# Mutating a minibinder against an Actinomycetes exonuclease domain-containing protein

The target was an exonuclease domain-containing protein from Actinomycetes.

Target sequence: MLALDVETTGTDPETARIVAAAVVAVGGTEPDTTAWLLDPGTEVPAEAAAIHGITTEQAQADGRAPGETLPEIVSALAQALSEGCPLVVFRAPYALTVLARECARHDVPFLDGDVAPVIDPAVLDKQAERYRRGRRTLPALCEHYRVRHDGPNDPVQDALAAARLTWRLPRVHPRFAAIPLVDLHLRQRAWAAEQAAGLQAHLRRTDPAATVTADWPLIPPNLAEQSGV

Starting minibinder: SKEKKLKKFEKVLKEYAKSSDSLLYKFLYVLYEKLMESGVSPSEVAEKLLKFLMKSPIQLDDDDFIEIHDMLIPIINN

Here is the predicted structure of the unmutated complex.
């Protein structure tokens, strides 16, 4: 499996810029890691730096240009998918949409066709333990499933944690162990859509126009709006 | 009162922002502090926080999103 994590400048996947990324290949005796530090070309808000520790000054001083790094990130993902390896992405729609929009912004080709197979531990946990109380953040899930998470807010450690969760989940919830990767991808798409529909129905109690995207593992681009930003 | 509800909301948001790896909680808390410093009404604080929250529904677990959302609604509505 290849796990991906990104650290960014903001909450909106349509506009956020990547500041750091990591991929971690898991399947041998040791994890094989690649990490990138990017200069986003914009300010890193203090709120974002408080999470991941990367300031505007650090990104400018030590970060690489996105036009240089995004092809390397996409190439790693493309190679894993071509070999039949699943991508592991915690809360995949945010991370994969940010990556796709950054690629479009910098004229870098993204992944061809469907991004599949993807494993999203957040979708699997919600499906398996729908009524569990408490937060479902990456650290909270690692604690719940007794999975090591070293140094939170580090893209290498967060990608490793997501991979460890993906290994652990079918051992705690055996119903996942028997599902082939192609089928598990399609089931997660359906489960994520059901989760989104439930949230949308809740929000529409007070805002009848509220929408929640059902798109998983990423939000398709609005081609009419991509130019110039 | 709306002020009492907003103080209860502040406690929850501060806890989430302090112990979460989510950008959304951090950004939401900073926005809350800026709005409180500006002196706008509790209803206006809650309206602006809700508008910000609704832009990024895919970052949170649905139950966490609902908790924050449902705490803001009574402050906006009477």
């Amino acid at each position: 499996m290849l796990a991906l994590d990104v650290e960014t400048t903001g909450t909106d996947p349509e506009t956020a810029r990547i500041v750091a990324a990591a991929v971690v290949a898991v399947g041998g005796t040791e994890p094989d890691t690649t990490a990138w530090l990017l200069d986003p070309g914009t300010e890193v808000p203090a709120e974002a730096a408080a999470i991941h520790g990367i300031t505007t000054e650090q990104a400018q001083a030590d970060g690489r240009a996105p036009g240089e790094t995004l092809p390397e990130i996409v190439s790693a993902l493309a190679q894993a998918l071509s070999e039949g390896c699943p991508l592991v992405v915690f809360r995949a729609p945010y991370a994969l949409t940010v990556l796709a929009r950054e690629c479009a912004r910098h004229d870098v080709p993204f992944l061809d066709g469907d991004v599949a197979p993807v494993i999203d531990p957040a979708v699997l946990d919600k499906q398996a333990e729908r009524y569990r109380r408490g937060r479902r953040t990456l650290p909270a899930l690692c604690e719940h499933y007794r999975v090591r998470h070293d140094g939170p807010n580090d893209p290498v450690q967060d990608a490793l944690a997501a991979a460890r969760l993906t290994w652990r989940l079918p051992r705690v919830h055996p119903r996942f162990a028997a599902i082939p990767l192609v089928d598990l991808h399609l089931r997660q798409r359906a489960w994520a859509a059901e989760q989104a529909a439930g949230l949308q129905a809740h929000l529409r109690r007070t805002d009848p126009a509220a929408t929640v995207t059902a798109d998983w593992p990423l939000i398709p681009p609005n081609l009419a709006e991509q130019s110039g930003v | 009162s709306k002020e009492k509800k907003l103080k209860k909301f502040e406690k929850v948001l501060k806890e989430y922002a302090k112990s979460s790896d989510s950008l959304l909680y951090k950004f939401l808390y900073v926005l809350y502090e800026k709005l409180m410093e500006s002196g706008v009404s509790p209803s206006e604080v809650a309206e602006k926080l809700l508008k910000f929250l609704m832009k990024s529904p895919i970052q949170l677990d649905d139950d966490d999103f609902i908790e924050i959302h449902d705490m803001l609604i009574p402050i906006i509505n009477n």

All structures and binding effects described here came from computational prediction, not from experiments at the bench.

## Round 1: Q59L

The starting design was the first baseline. Its loop residue Q59, here changed to leucine, touched target T11 and Y94 and hydrogen-bonded to the T11 backbone. Judged against the baseline, Q59L conferred no real change in predicted binding and was not kept.

Leucine still touched both residues, and although the bond to T11 vanished, its backbone formed one with target R91. The gain may have offset the loss.

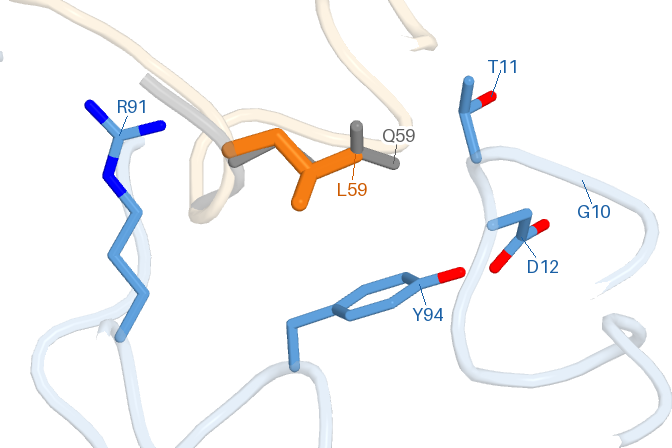
Q59L, with the old side chain in gray, the new one in orange and target residues including T11, R91 and Y94 in blue. Dashes in these pictures mark polar contacts in a single prediction; the discussion ignores those that don't recur across predictions.

## Round 2: D64Y

Tyrosine replaced D64, which lay against target R135 from the binder's fourth helix. With D64Y, modelled binding came out about equal to the baseline, so aspartate stayed.

Tyrosine also rested on R135. The binder shifted, and its D21 reached target R135 and T137, perhaps making up for contacts lost elsewhere.

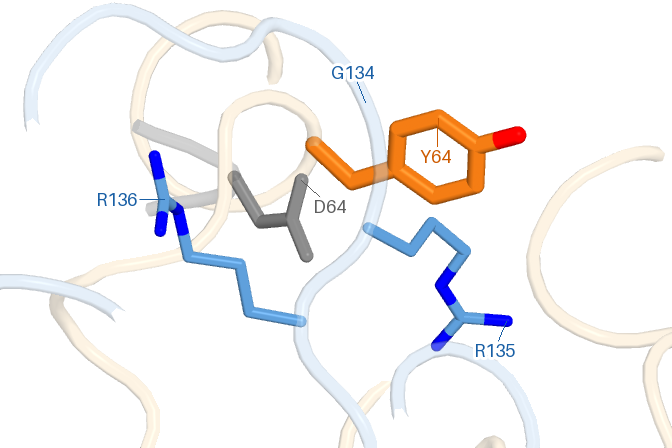
D64Y beside target G134, R135 and R136.

## Round 3: F27I

F27, in the binder's second helix, spread across target T11, P45, E47 and A48. Once F27I was in the sequence, predicted affinity was essentially unchanged, and the baseline stood.

The smaller isoleucine reached only E47. The binder also moved, bonding its D21 to target T137, so repositioning may have cushioned the loss of the ring.

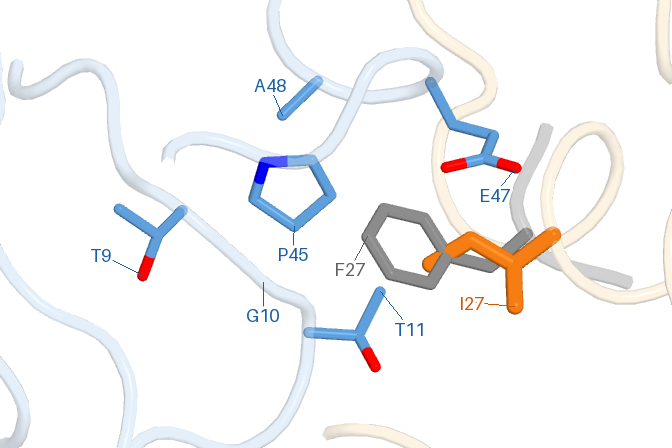
F27I with target T11, P45, E47 and A48.

## Round 4: D62L

Leucine replaced binder D62, which touched target L199 from the start of helix 4. Computed binding strength for the D62L variant seemed lower than for the baseline, and it was dropped.

Leucine kept L199 and added target Q195, but binder D61 lost its salt bridge to target K126. Negative charge near that lysine was probably worth more than extra nonpolar contact.

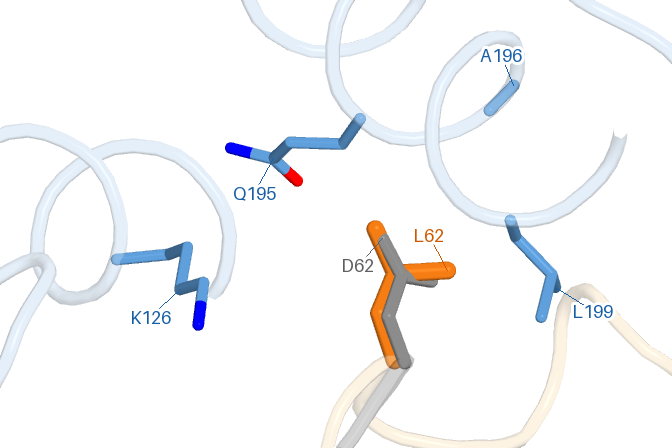
D62L among target K126, Q195 and L199.

## Round 5: Y16N

Y16, in the binder's first helix, leaned on target R135 and was changed to asparagine. In simulations of the complex, the Y16N variant was predicted to bind about as favorably as the baseline, and it was not adopted.

Asparagine hydrogen-bonded to R135, suggesting that the aromatic ring was dispensable. Elsewhere, new hydrogen bonds to target N153 and R91 may have balanced the loss of binder D61's salt bridges.

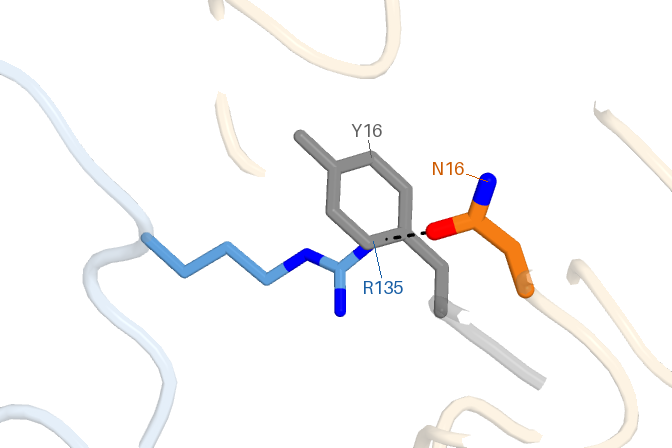
Y16N next to target R135.

## Round 6: V40K

Lysine replaced V40, a binder loop residue with no lasting contact with the target. Judged against the baseline, V40K conferred improved predicted binding, and this variant became the new baseline.

Lysine found no stable partner on the target either, so the contacts did not explain the gain. A charged side chain may simply have suited this loop better.

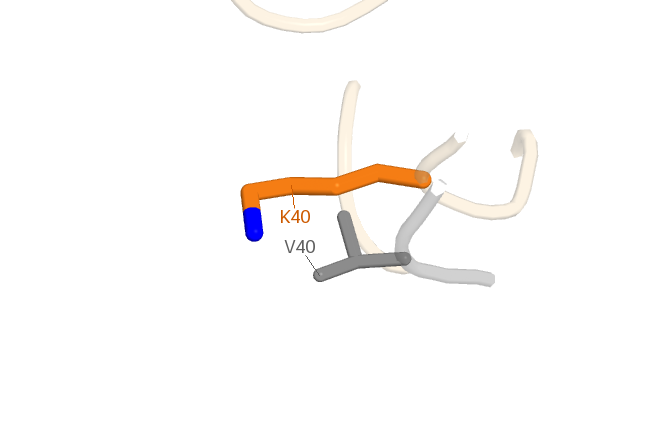
V40K, with no target residue near enough to be shown.

## Round 7: I73V

Binder I73, late in helix 4, rested on target T206 and was shortened to valine. With I73V, computed binding came out level with the V40K baseline, which remained in place.

Valine still reached T206, so isoleucine's extra carbon apparently added little.

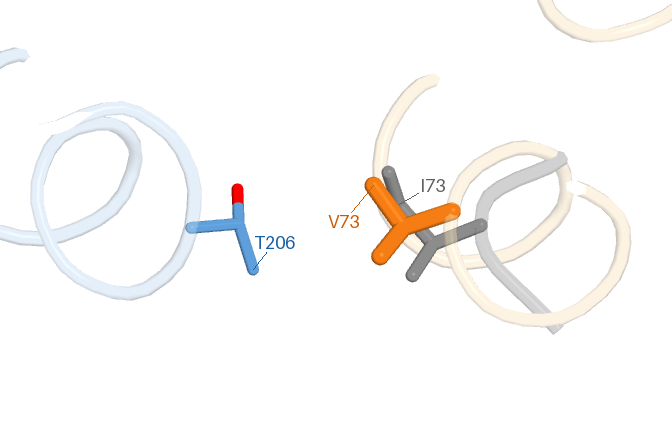
I73V beside target T206.

## Round 8: D61N

D61, in the binder loop before helix 4, formed salt bridges with target K126 and R136. Once D61N was in the sequence, expected affinity was lower, and the mutation was discarded.

Asparagine only grazed those residues and target L199, and the binder shifted. Because asparagine is close to aspartate in size but neutral, the missing charge was the likely cause.

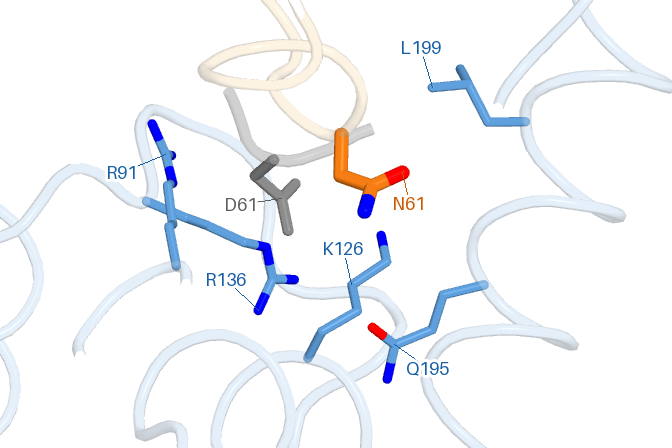
D61N with target K126, R136 and L199.

## Round 9: I58P

Proline replaced I58, which nestled against target P93 and Y94 from the same binder loop. Predicted binding strength for the I58P variant seemed lower than for the baseline, so isoleucine stayed.

Proline left that patch and merely brushed target L199 and V212. The binder moved, and its S56 and Q59 lost hydrogen bonds to target T11. Proline's constrained backbone probably reshaped the loop, spreading the damage to its neighbors.

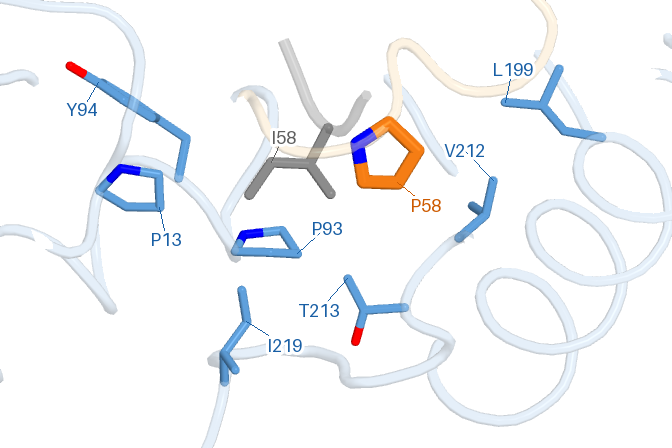
I58P among target P93, Y94, L199 and V212.

## Round 10: I66L

Binder I66, in helix 4, sat against target L199 and H202 and was swapped for its isomer, leucine. In simulations, the I66L variant was predicted to bind far less favorably than the baseline, and it was rejected.

Leucine touched the same residues, but the preceding binder loop traded contacts, with Q59 leaving target T11 and D61 no longer resting on target K126. Different branching may have changed how the helix was seated, though the contacts did not fully explain so large a drop.

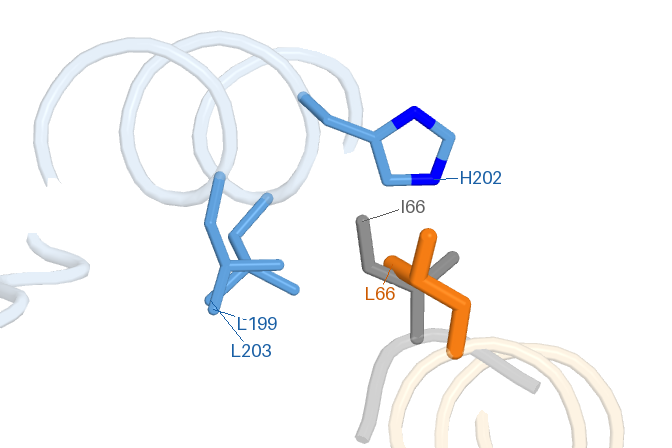
I66L facing target L199, H202 and L203.

## Round 11: F65M

Methionine replaced binder F65, whose ring lay on target L199 and L203 from helix 4. Judged against the baseline, F65M conferred diminished binding in the prediction and was set aside.

Methionine held L199 but lost L203, and binder D64 lost contacts with target R135 and R136. A broad, rigid ring probably spanned the two leucines better than a slim, flexible chain.

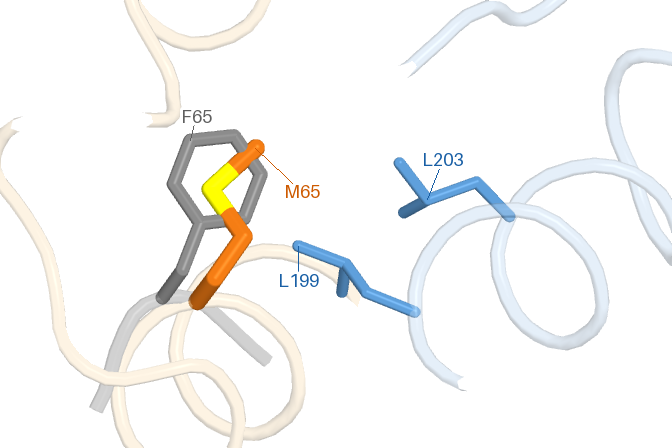
F65M against target L199 and L203.

## Round 12: D61T

Binder D61, the loop residue paired with target K126 and R136, was now changed to threonine. With D61T, modelled binding came out weaker than for the baseline, and aspartate was retained.

Threonine touched R136 but could form no salt bridge. Two different neutral replacements had now lost ground, pointing to a preference for negative charge here.

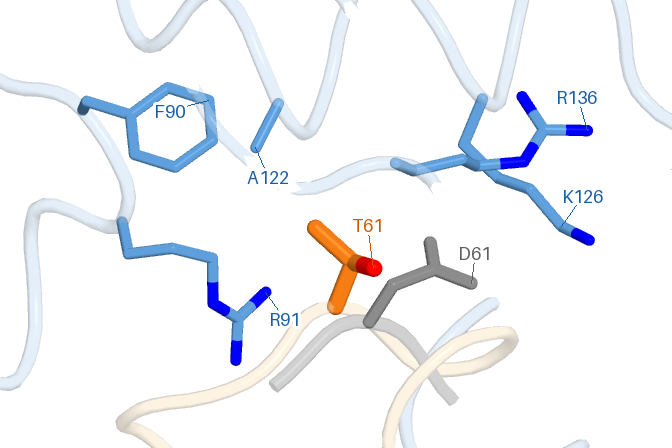
D61T near target R91, K126 and R136.

## Round 13: Y16D

Aspartate replaced binder Y16, the helix 1 residue lying against target R135. Once Y16D was in the sequence, predicted affinity was higher, and the mutation joined V40K in the baseline.

Aspartate kept the contact and added a salt bridge. R135 also gained salt bridges to binder D64 and E67 and a hydrogen bond to binder Y25. Since neutral asparagine had made no difference on the earlier baseline, charge was probably what drew the arginine into this network.

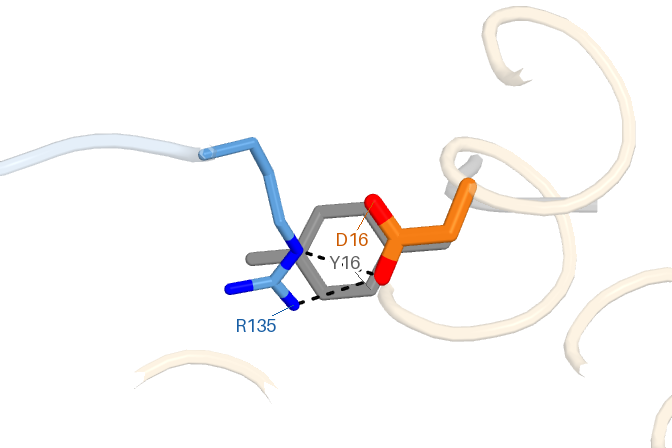
Y16D next to target R135.

## Round 14: L60I

Binder loop residue L60, which only skimmed target R91, was changed to isoleucine. Computed binding strength for the L60I variant seemed level with the baseline, and leucine stayed.

Isoleucine was just as marginal a partner for R91, which may be why branching mattered little. Binder Y25 lost its bond to target R135 at no evident cost.

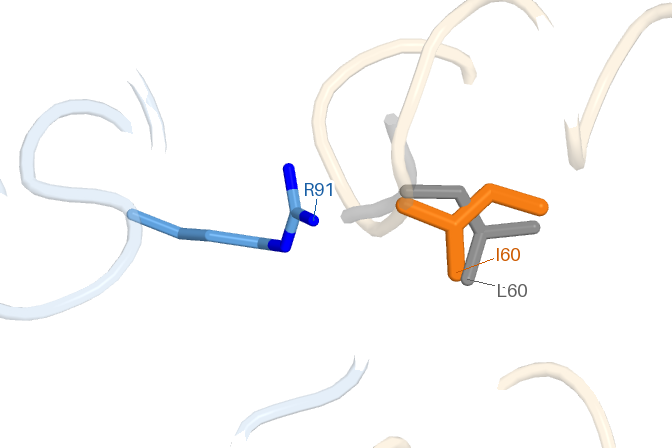
L60I near target R91.

## Round 15: I73M

Methionine replaced binder I73, the helix 4 contact for target T206. In simulations of the complex, the I73M variant was predicted to bind less favorably than the baseline, and it was not carried forward.

Methionine still touched T206, so the contacts offered no explanation. Given that valine was tolerated, this position may prefer a compact, beta-branched side chain.

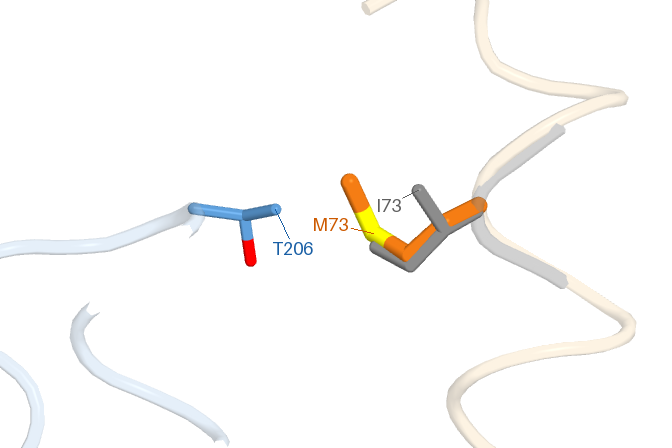
I73M beside target T206.

## The resulting design: Y16D/V40K

The best design carried Y16D/V40K and was predicted to bind far better than the starting one, with a confidently modelled interface.

Final sequence: SKEKKLKKFEKVLKEDAKSSDSLLYKFLYVLYEKLMESGKSPSEVAEKLLKFLMKSPIQLDDDDFIEIHDMLIPIINN

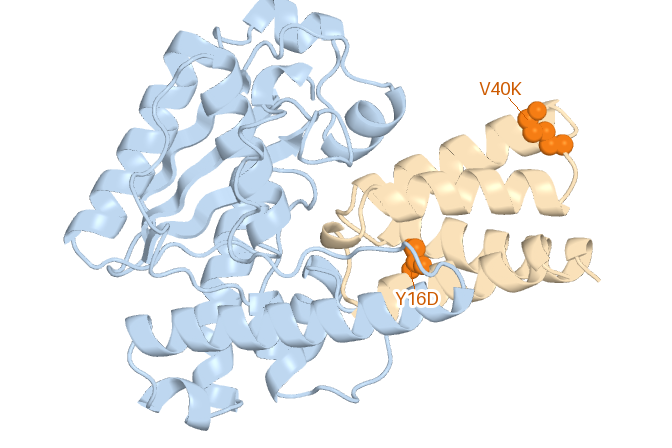
The whole final complex, with the target in pale blue, the binder in pale orange and the Y16D/V40K side chains as orange spheres.

## What this target wants from a binder

The predictions favor negative charge facing target K126, R135 and R136. On the binder, that means aspartate at 16, 61 and 62, supported by D63, D64 and E67, although position 64 accepted tyrosine in the starting design. Away from the interface, they prefer lysine to valine at binder position 40, for reasons that remain unclear.

They also favor particular nonpolar shapes: binder I58 on target P93 and Y94, binder F65 across target L199 and L203, binder I66 against target L199 and H202, and isoleucine or valine at binder position 73 beside target T206. Binder positions 27, 59 and 60 were more forgiving, each tolerating the one replacement tried.

The changes to avoid, according to the predictions, are neutral residues at binder positions 61 and 62, proline at 58, methionine at 65 or 73 and, above all, leucine at 66, where a seemingly conservative swap carried the largest computed cost.